Designing a minibinder against Clostridium Mini-ribonuclease 3

Target sequence: METGLNAFKEALHLKHVEAGEYSPLALAYIGDAVYELAIRTLVMNRGNMQVNKMHKKTANLVKADAQARFYLLLEEELTDAEKTAYRRGRNAKSFTMPKHATMKDYRMATGFEALMGYLYLTEQFDRMAELLGKGLEQMGELISL

Starting binder: DRRFDRVYRRFRDEIEEAGAERVEYEEDDDGEAFLLFYARRDGEWDLLAYADVNKNELDVFDDQ

The predicted pose of the binder on its target:
């Protein structure tokens, strides 16, 4: 169930840092990687395909407008703490904006990534999996069991 | 700045009706310029909407 964060803590000699000590943009920084790892795992699991096709499928799910939509699909499911983590990331002032994203999509995506980073660093891995599964199902990205 | 004032006046009534209490100006080195409209929410400043100054367009966030 764990993503291997505990293994990283020991092997990399990580010191303990409370998630609340990180800025919202730092939470988004790590959340971007964690979310993309989950999406890449999903895309690879669908079966053999060329790596260029894997990159394209992954890009469509991790770009800012997709992440903004992902958040909107989940927002009624979120706890107050989760909404707070999102909102702080969404409201954080950024120095740069991607060329092909709207300000709205970019800020909402940053909020969503901050939520993912918050859940990751607080080791709420079952909750992350639950939210990702619910959102991906609503987006039609999961194979029916 | 006249660009800023013109765009602000165009959207002022709509944004004040939506609850904006604070406005900030942001311009980057590439010439992208924005008005950022904030409301007070739970003791924090919450970005309610923004106007693209060069395009003269308002966009309001639809999250809750």
């Amino acid at each position: 169930m764990e993503t291997g964060l505990n293994a990283f803590k020991e092997a990399l000699h990580l010191k303990h840092v409370e998630a609340g000590e990180y800025s919202p943009l730092a939470l988004a920084y790590i959340g971007d990687a964690v979310y993309e790892l989950a999406i890449r795992t999903l895309v690879m699991n669908r079966g053999n395909m060329q790596v260029n096709k894997m990159h394209k499928k992954t890009a469509n799910l991790v770009k800012a407008d997709a992440q903004a939509r992902f958040y909107l699909l989940l927002e009624e499911e979120l706890t107050d703490a989760e909404k707070t983590a999102y909102r702080r990331g969404r409201n954080a002032k950024s120095f740069t904006m991607p060329k092909h994203a709207t300000m709205k999509d970019y800020r909402m995506a940053t909020g969503f990534e901050a939520l993912m980073g918050y859940l990751y660093l607080t080791e709420q891995f079952d909750r992350m999996a639950e939210l990702l599964g619910k959102g991906l199902e609503q987006m039609g990205e999961l194979i029916s069991l | 700045d006249r660009r800023f004032d013109r765009v602000y006046r165009r959207f002022r009534d709509e944004i004040e009706e939506a609850g904006a209490e604070r406005v900030e100006y942001e311009e980057d080195d590439d010439g992208e310029a924005f008005l950022l409209f904030y409301a007070r929410r739970d003791g924090e400043w919450d970005l309610l909407a923004y106007a693209d100054v060069n395009k003269n367009e308002l966009d309001v966030f639809d999250d809750q």

The site on Mini-ribonuclease 3 is mostly helical and rich in positive charge, including R87, R90, K104 and R107. M97 and M103 offer hydrophobic surface, while E75 and E76 are acidic. The 64-residue binder meets it with its strands and C-terminal tail. Every residue numbered above 64 here is the target's, and the rest are the binder's. All structures and effects on binding are computed estimates, untested by experiment.

The first design is F34→N/Q64→E. F34 on strand 2 rests against M97 and M103, while the terminal Q64 hydrogen-bonds to E76 and, through its backbone, to E75 and R87. The modelled interface deteriorates sharply, leaving no reliable pose. Lost hydrophobic contact and an acid placed near two glutamates could both contribute.

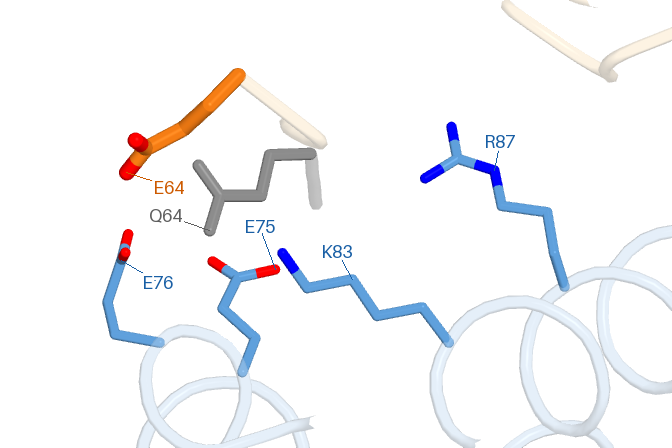
Q64→E overlaid on the earlier pose, with the old side chain gray, the new one orange and target E75, E76, K83 and R87 blue. In every panel, a dashed line is a polar contact in that particular model; the text follows the consensus of the predictions, so the two can differ.

F34→Y/R41→Q changes the same ring along with a strand 2 arginine lying against the like-charged R87. The modelled interface is about the same, so the start remains the working design. Y34 keeps both methionine contacts, suggesting that either ring fits, and Q41 makes no lasting contact.

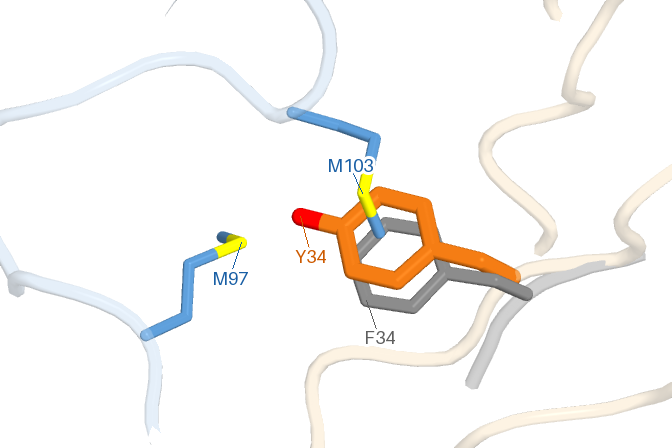
F34→Y beside target M97 and M103.

Next is D59→E/D63→F/Q64→D. Besides altering the terminus, it replaces D59 on strand 4, which pairs with K104, and tail residue D63, which hydrogen-bonds to Y86 and forms salt bridges with R87 and R90. The modelled interface deteriorates, and the binder's placement becomes uncertain. Phenylalanine cannot supply those polar bonds, though any of the three mutations may be responsible.

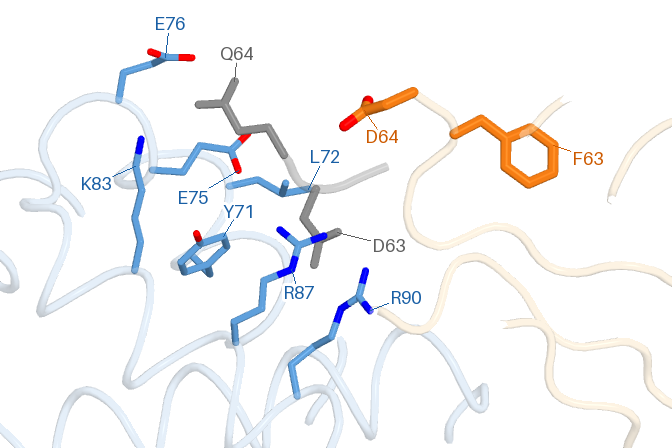
D63→F and Q64→D overlaid on the earlier pose, near target E75, E76, R87 and R90.

D59→V alone replaces the partner of K104 with a small hydrophobic residue. The modelled interface improves, and this becomes the working design. V59 sits against K104 and D62 takes over the salt bridge, although V60 loses its backbone bond to that lysine. Valine suits strands, and probably adds nonpolar contact while the charge stays paired.

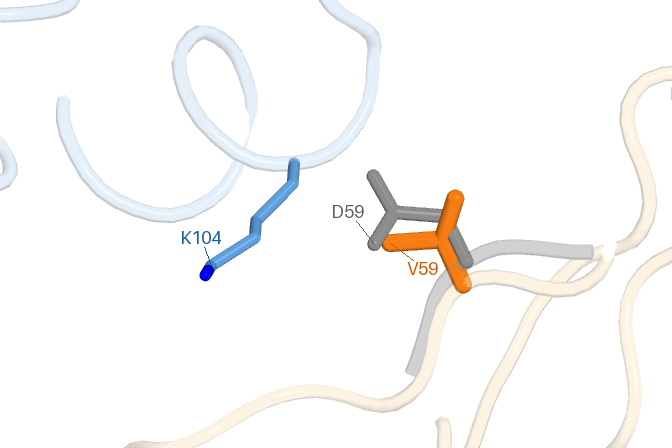
D59→V beside target K104.

D28→Q changes a strand 1 residue with no consistent target contact. The modelled interface is essentially unchanged, and the mutation is not kept. Q28 only grazes F95 and M97, apparently too lightly to matter.

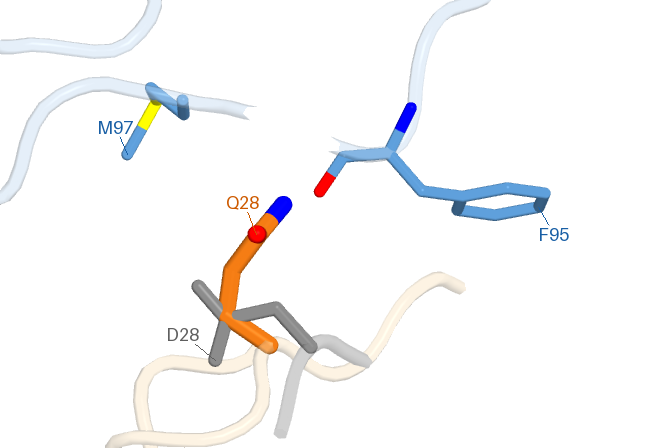
D28→Q near target F95 and M97.

L36→W/F61→E/Q64→M alters the terminus and two hydrophobic residues. L36 on strand 2 brushes M103 and R107, while F61 in the tail lies against R90, K104, R107 and M108. A large deterioration of the modelled interface follows, with no dependable pose. Losing the ring may matter, since arginine and lysine offer hydrocarbon stems as well as charges, but its effect is not isolated.

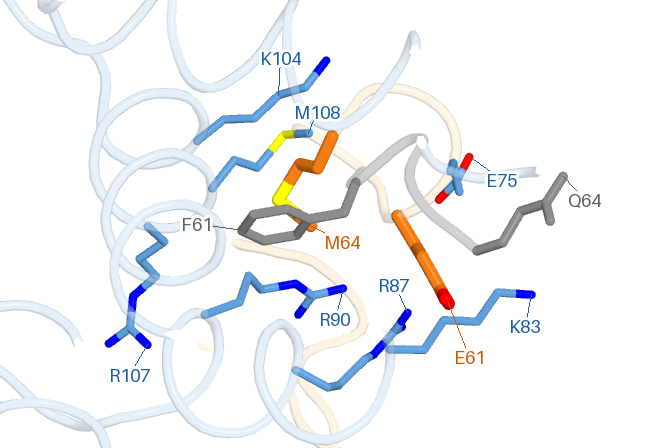
F61→E and Q64→M overlaid on the earlier pose, near target E75, R87, R90, K104, R107 and M108.

D46→E lengthens a strand 3 acid that pairs with R87 and hydrogen-bonds to N91. The modelled interface deteriorates severely, and the binder cannot be placed with confidence. Since the charge is unchanged, side-chain reach and geometry probably matter here.

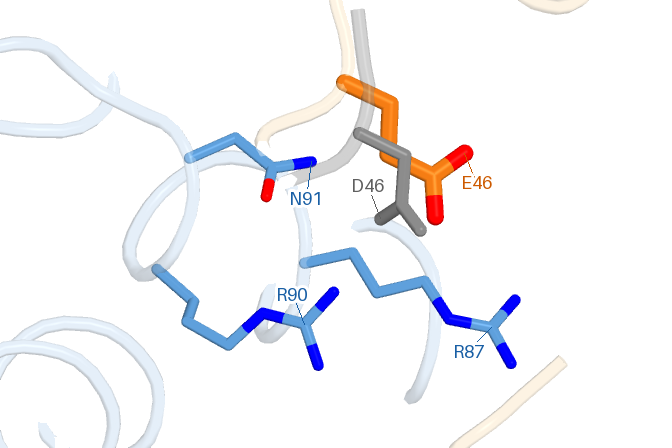
D46→E with target R87, R90 and N91.

E24→A/D30→S/D46→H replaces that same aspartate, the E24 that pairs with K93, and loop residue D30, which skims K99. The modelled interface again deteriorates greatly, without a settled pose. Position 46 is a reasonable suspect, but removing three acids opposite a basic site could also be costly.

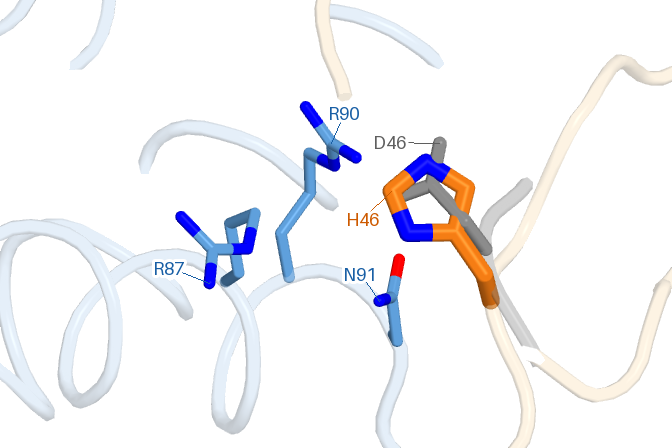
D46→H with target R87, R90 and N91.

D28→S/D63→N combines a change at noncontacting D28 with an amide in place of the acid holding Y86, R87 and R90. The result is a steep deterioration of the modelled interface. Neither new residue holds a contact, and the D46–R87, D62–K104 and Q64–E75 bonds disappear. The lost charge at 63 is the likelier cause.

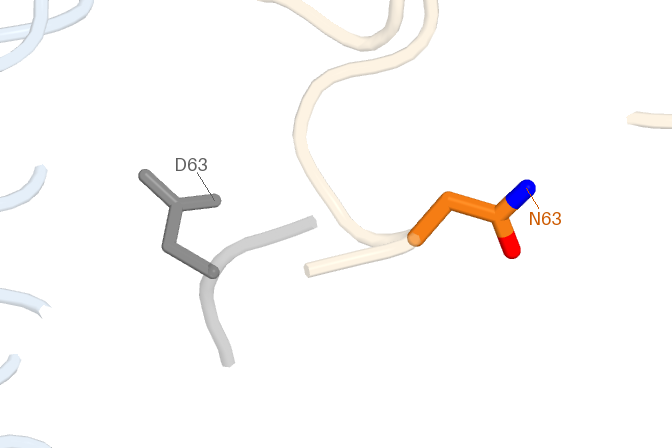
D63→N with the old binder overlaid on the new pose and no target residue near enough to draw.

D63→T changes only that partner of Y86 and the two arginines. The modelled interface deteriorates sharply here too. T63 does not engage the target and the same three bonds vanish, suggesting that the carboxylate anchors more than its own position.

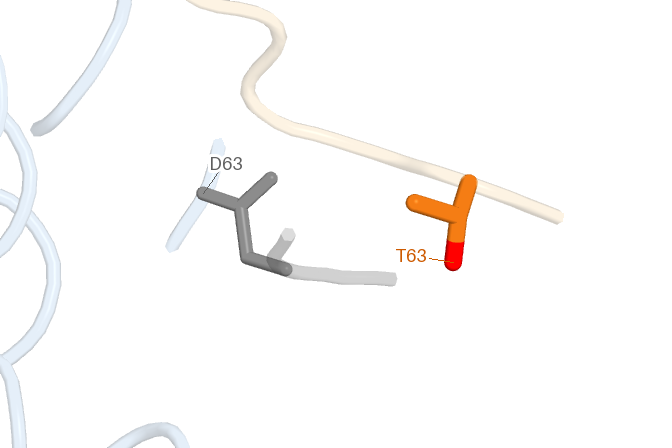
D63→T with the old binder overlaid on the new pose and no target residue in drawing range.

F34→Y/L36→D/Q64→Y changes two strand 2 residues near M103, plus the terminal partner of E75 and E76. The modelled interface deteriorates heavily, and no trustworthy pose emerges. Y34 was tolerated earlier, so suspicion falls on the acid beside a methionine or on the bulky new terminus.

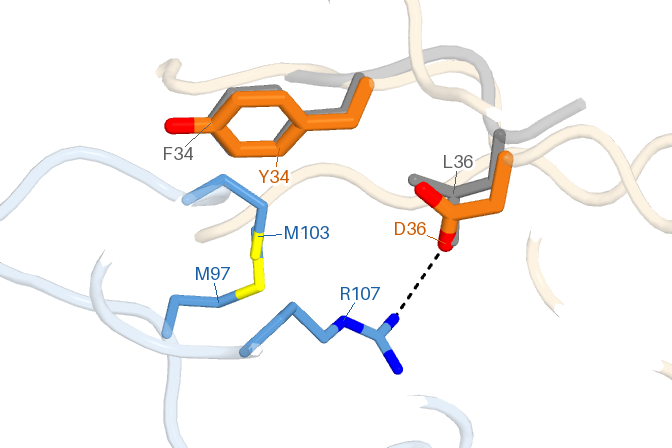
F34→Y and L36→D near target M97, M103 and R107.

E32→Q/Y38→K also sits on strand 2, where E32 has no regular partner and Y38 just reaches R107. The modelled interface improves, and both mutations join the working design. Q32 brushes M97, K38 has no steady contact, and L36 settles against M103, while the E24–K93 bridge is lost. These small shifts do not clearly explain the gain.

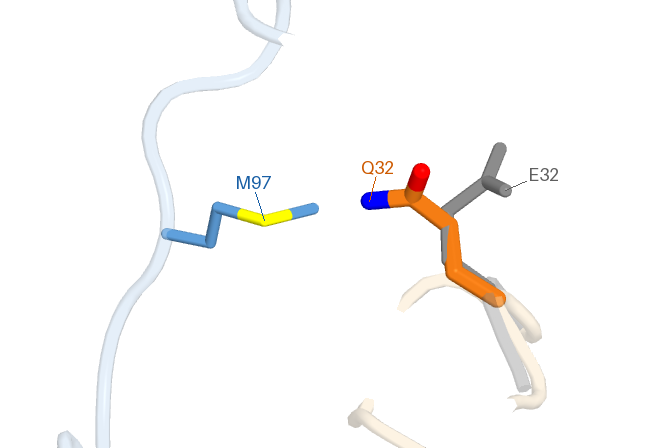
E32→Q near target M97.

R2→E/A18→L/L36→F changes two helix 1 residues without target contacts and the leucine now touching M103. This improves the modelled interface, so all three are carried forward. F36 stays against M103, E26 pairs with K93 and D28 meets M97, while the D46–R90 and F61–M108 contacts drop out. An aromatic ring may suit the methionine better, but the helix mutations could also help indirectly.

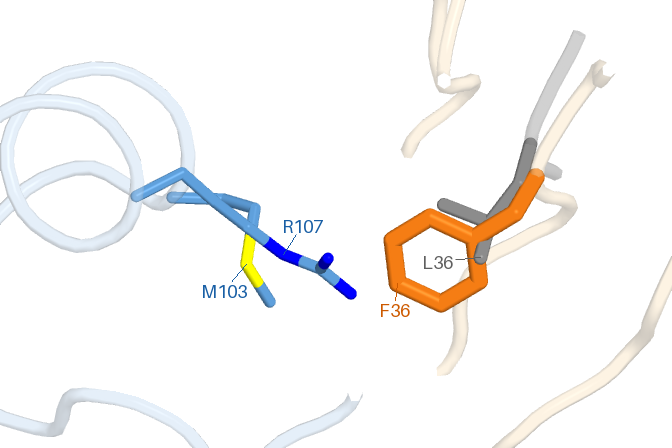
L36→F beside target M103 and R107.

D46→Q puts a longer, neutral side chain where aspartate bonds to R87 and N91. The modelled interface deteriorates greatly. Q46 only skims R90 and N91, and a salt bridge from E44 to R88 is lost too. Together with the glutamate result, this suggests that the position needs a short acid.

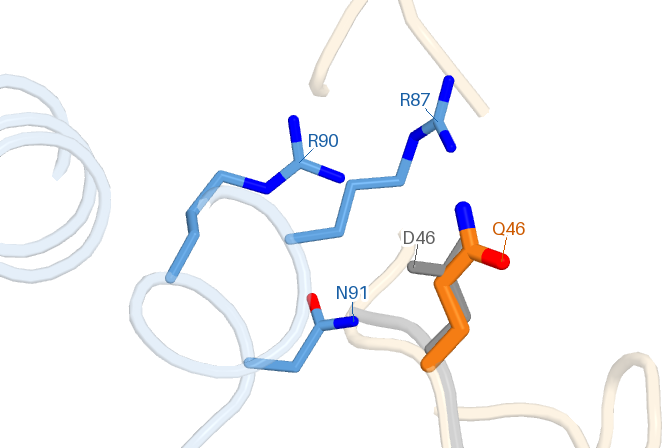
D46→Q with target R87, R90 and N91.

F36→Y/Q64→R adds a hydroxyl to the ring on M103 and replaces the glutamine now bonded to Y71, E75 and E76. The deterioration in the modelled interface is large. Y36 makes only glancing contacts, R64 makes no stable ones, and the E26–K93 and D46–R87 bridges break. Either mutation might be shifting the binder.

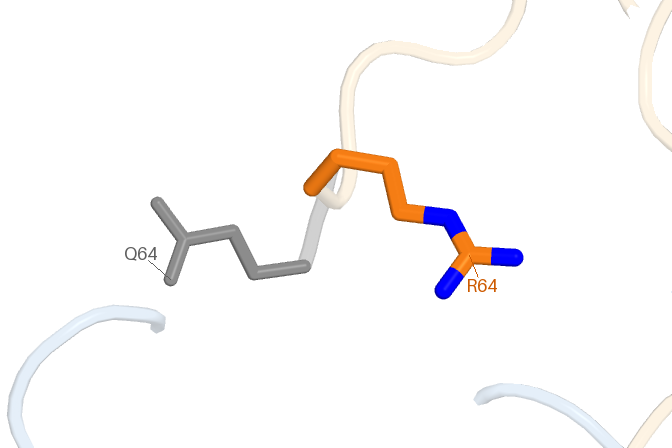
Q64→R with the old binder overlaid on the new pose and no target residue close enough to show.

Q64→R alone replaces that partner of Y71, E75 and E76. The modelled interface deteriorates, though less than with the pair. R64 makes a backbone bond to R87 but loses the glutamine's contacts, so fit seems to matter more than opposite charge. The comparison also suggests that Y36 added to the previous loss.

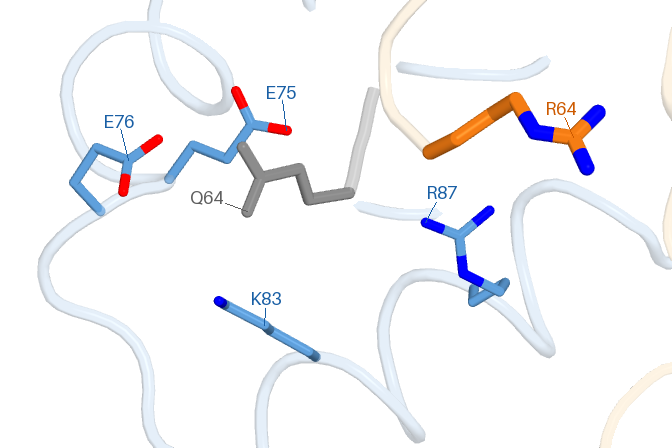
Q64→R with target E75, E76, K83 and R87.

The best design overall is R2→E/A18→L/E32→Q/L36→F/Y38→K/D59→V. Its modelled interface is confidently placed and greatly improved over the start.

Final binder: DERFDRVYRRFRDEIEELGAERVEYEEDDDGQAFLFFKARRDGEWDLLAYADVNKNELVVFDDQ

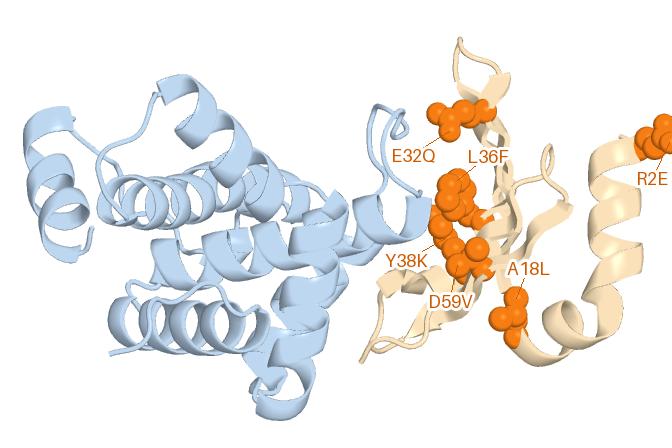
The final complex, with the target pale blue, the binder pale orange and the mutated side chains as orange spheres.

The predictions favor a binder with aspartate at 46 for R87 and N91, and at 63 for Y86 and R90, supported by backbone bonds from L47. They favor hydrophobic side chains around these anchors: F34 and F36 on the methionine patch, Y50 and V59 against K104, and F61 among the basic residues. D62 pairs with K104, and glutamine suits the terminus beside E75 and E76.

The clearest things to avoid are lengthening or replacing D46, neutralizing D63 and putting arginine at 64. Small polar or acidic replacements at 34, 36 and 61 also look unfavorable, although that evidence comes only from combined mutations.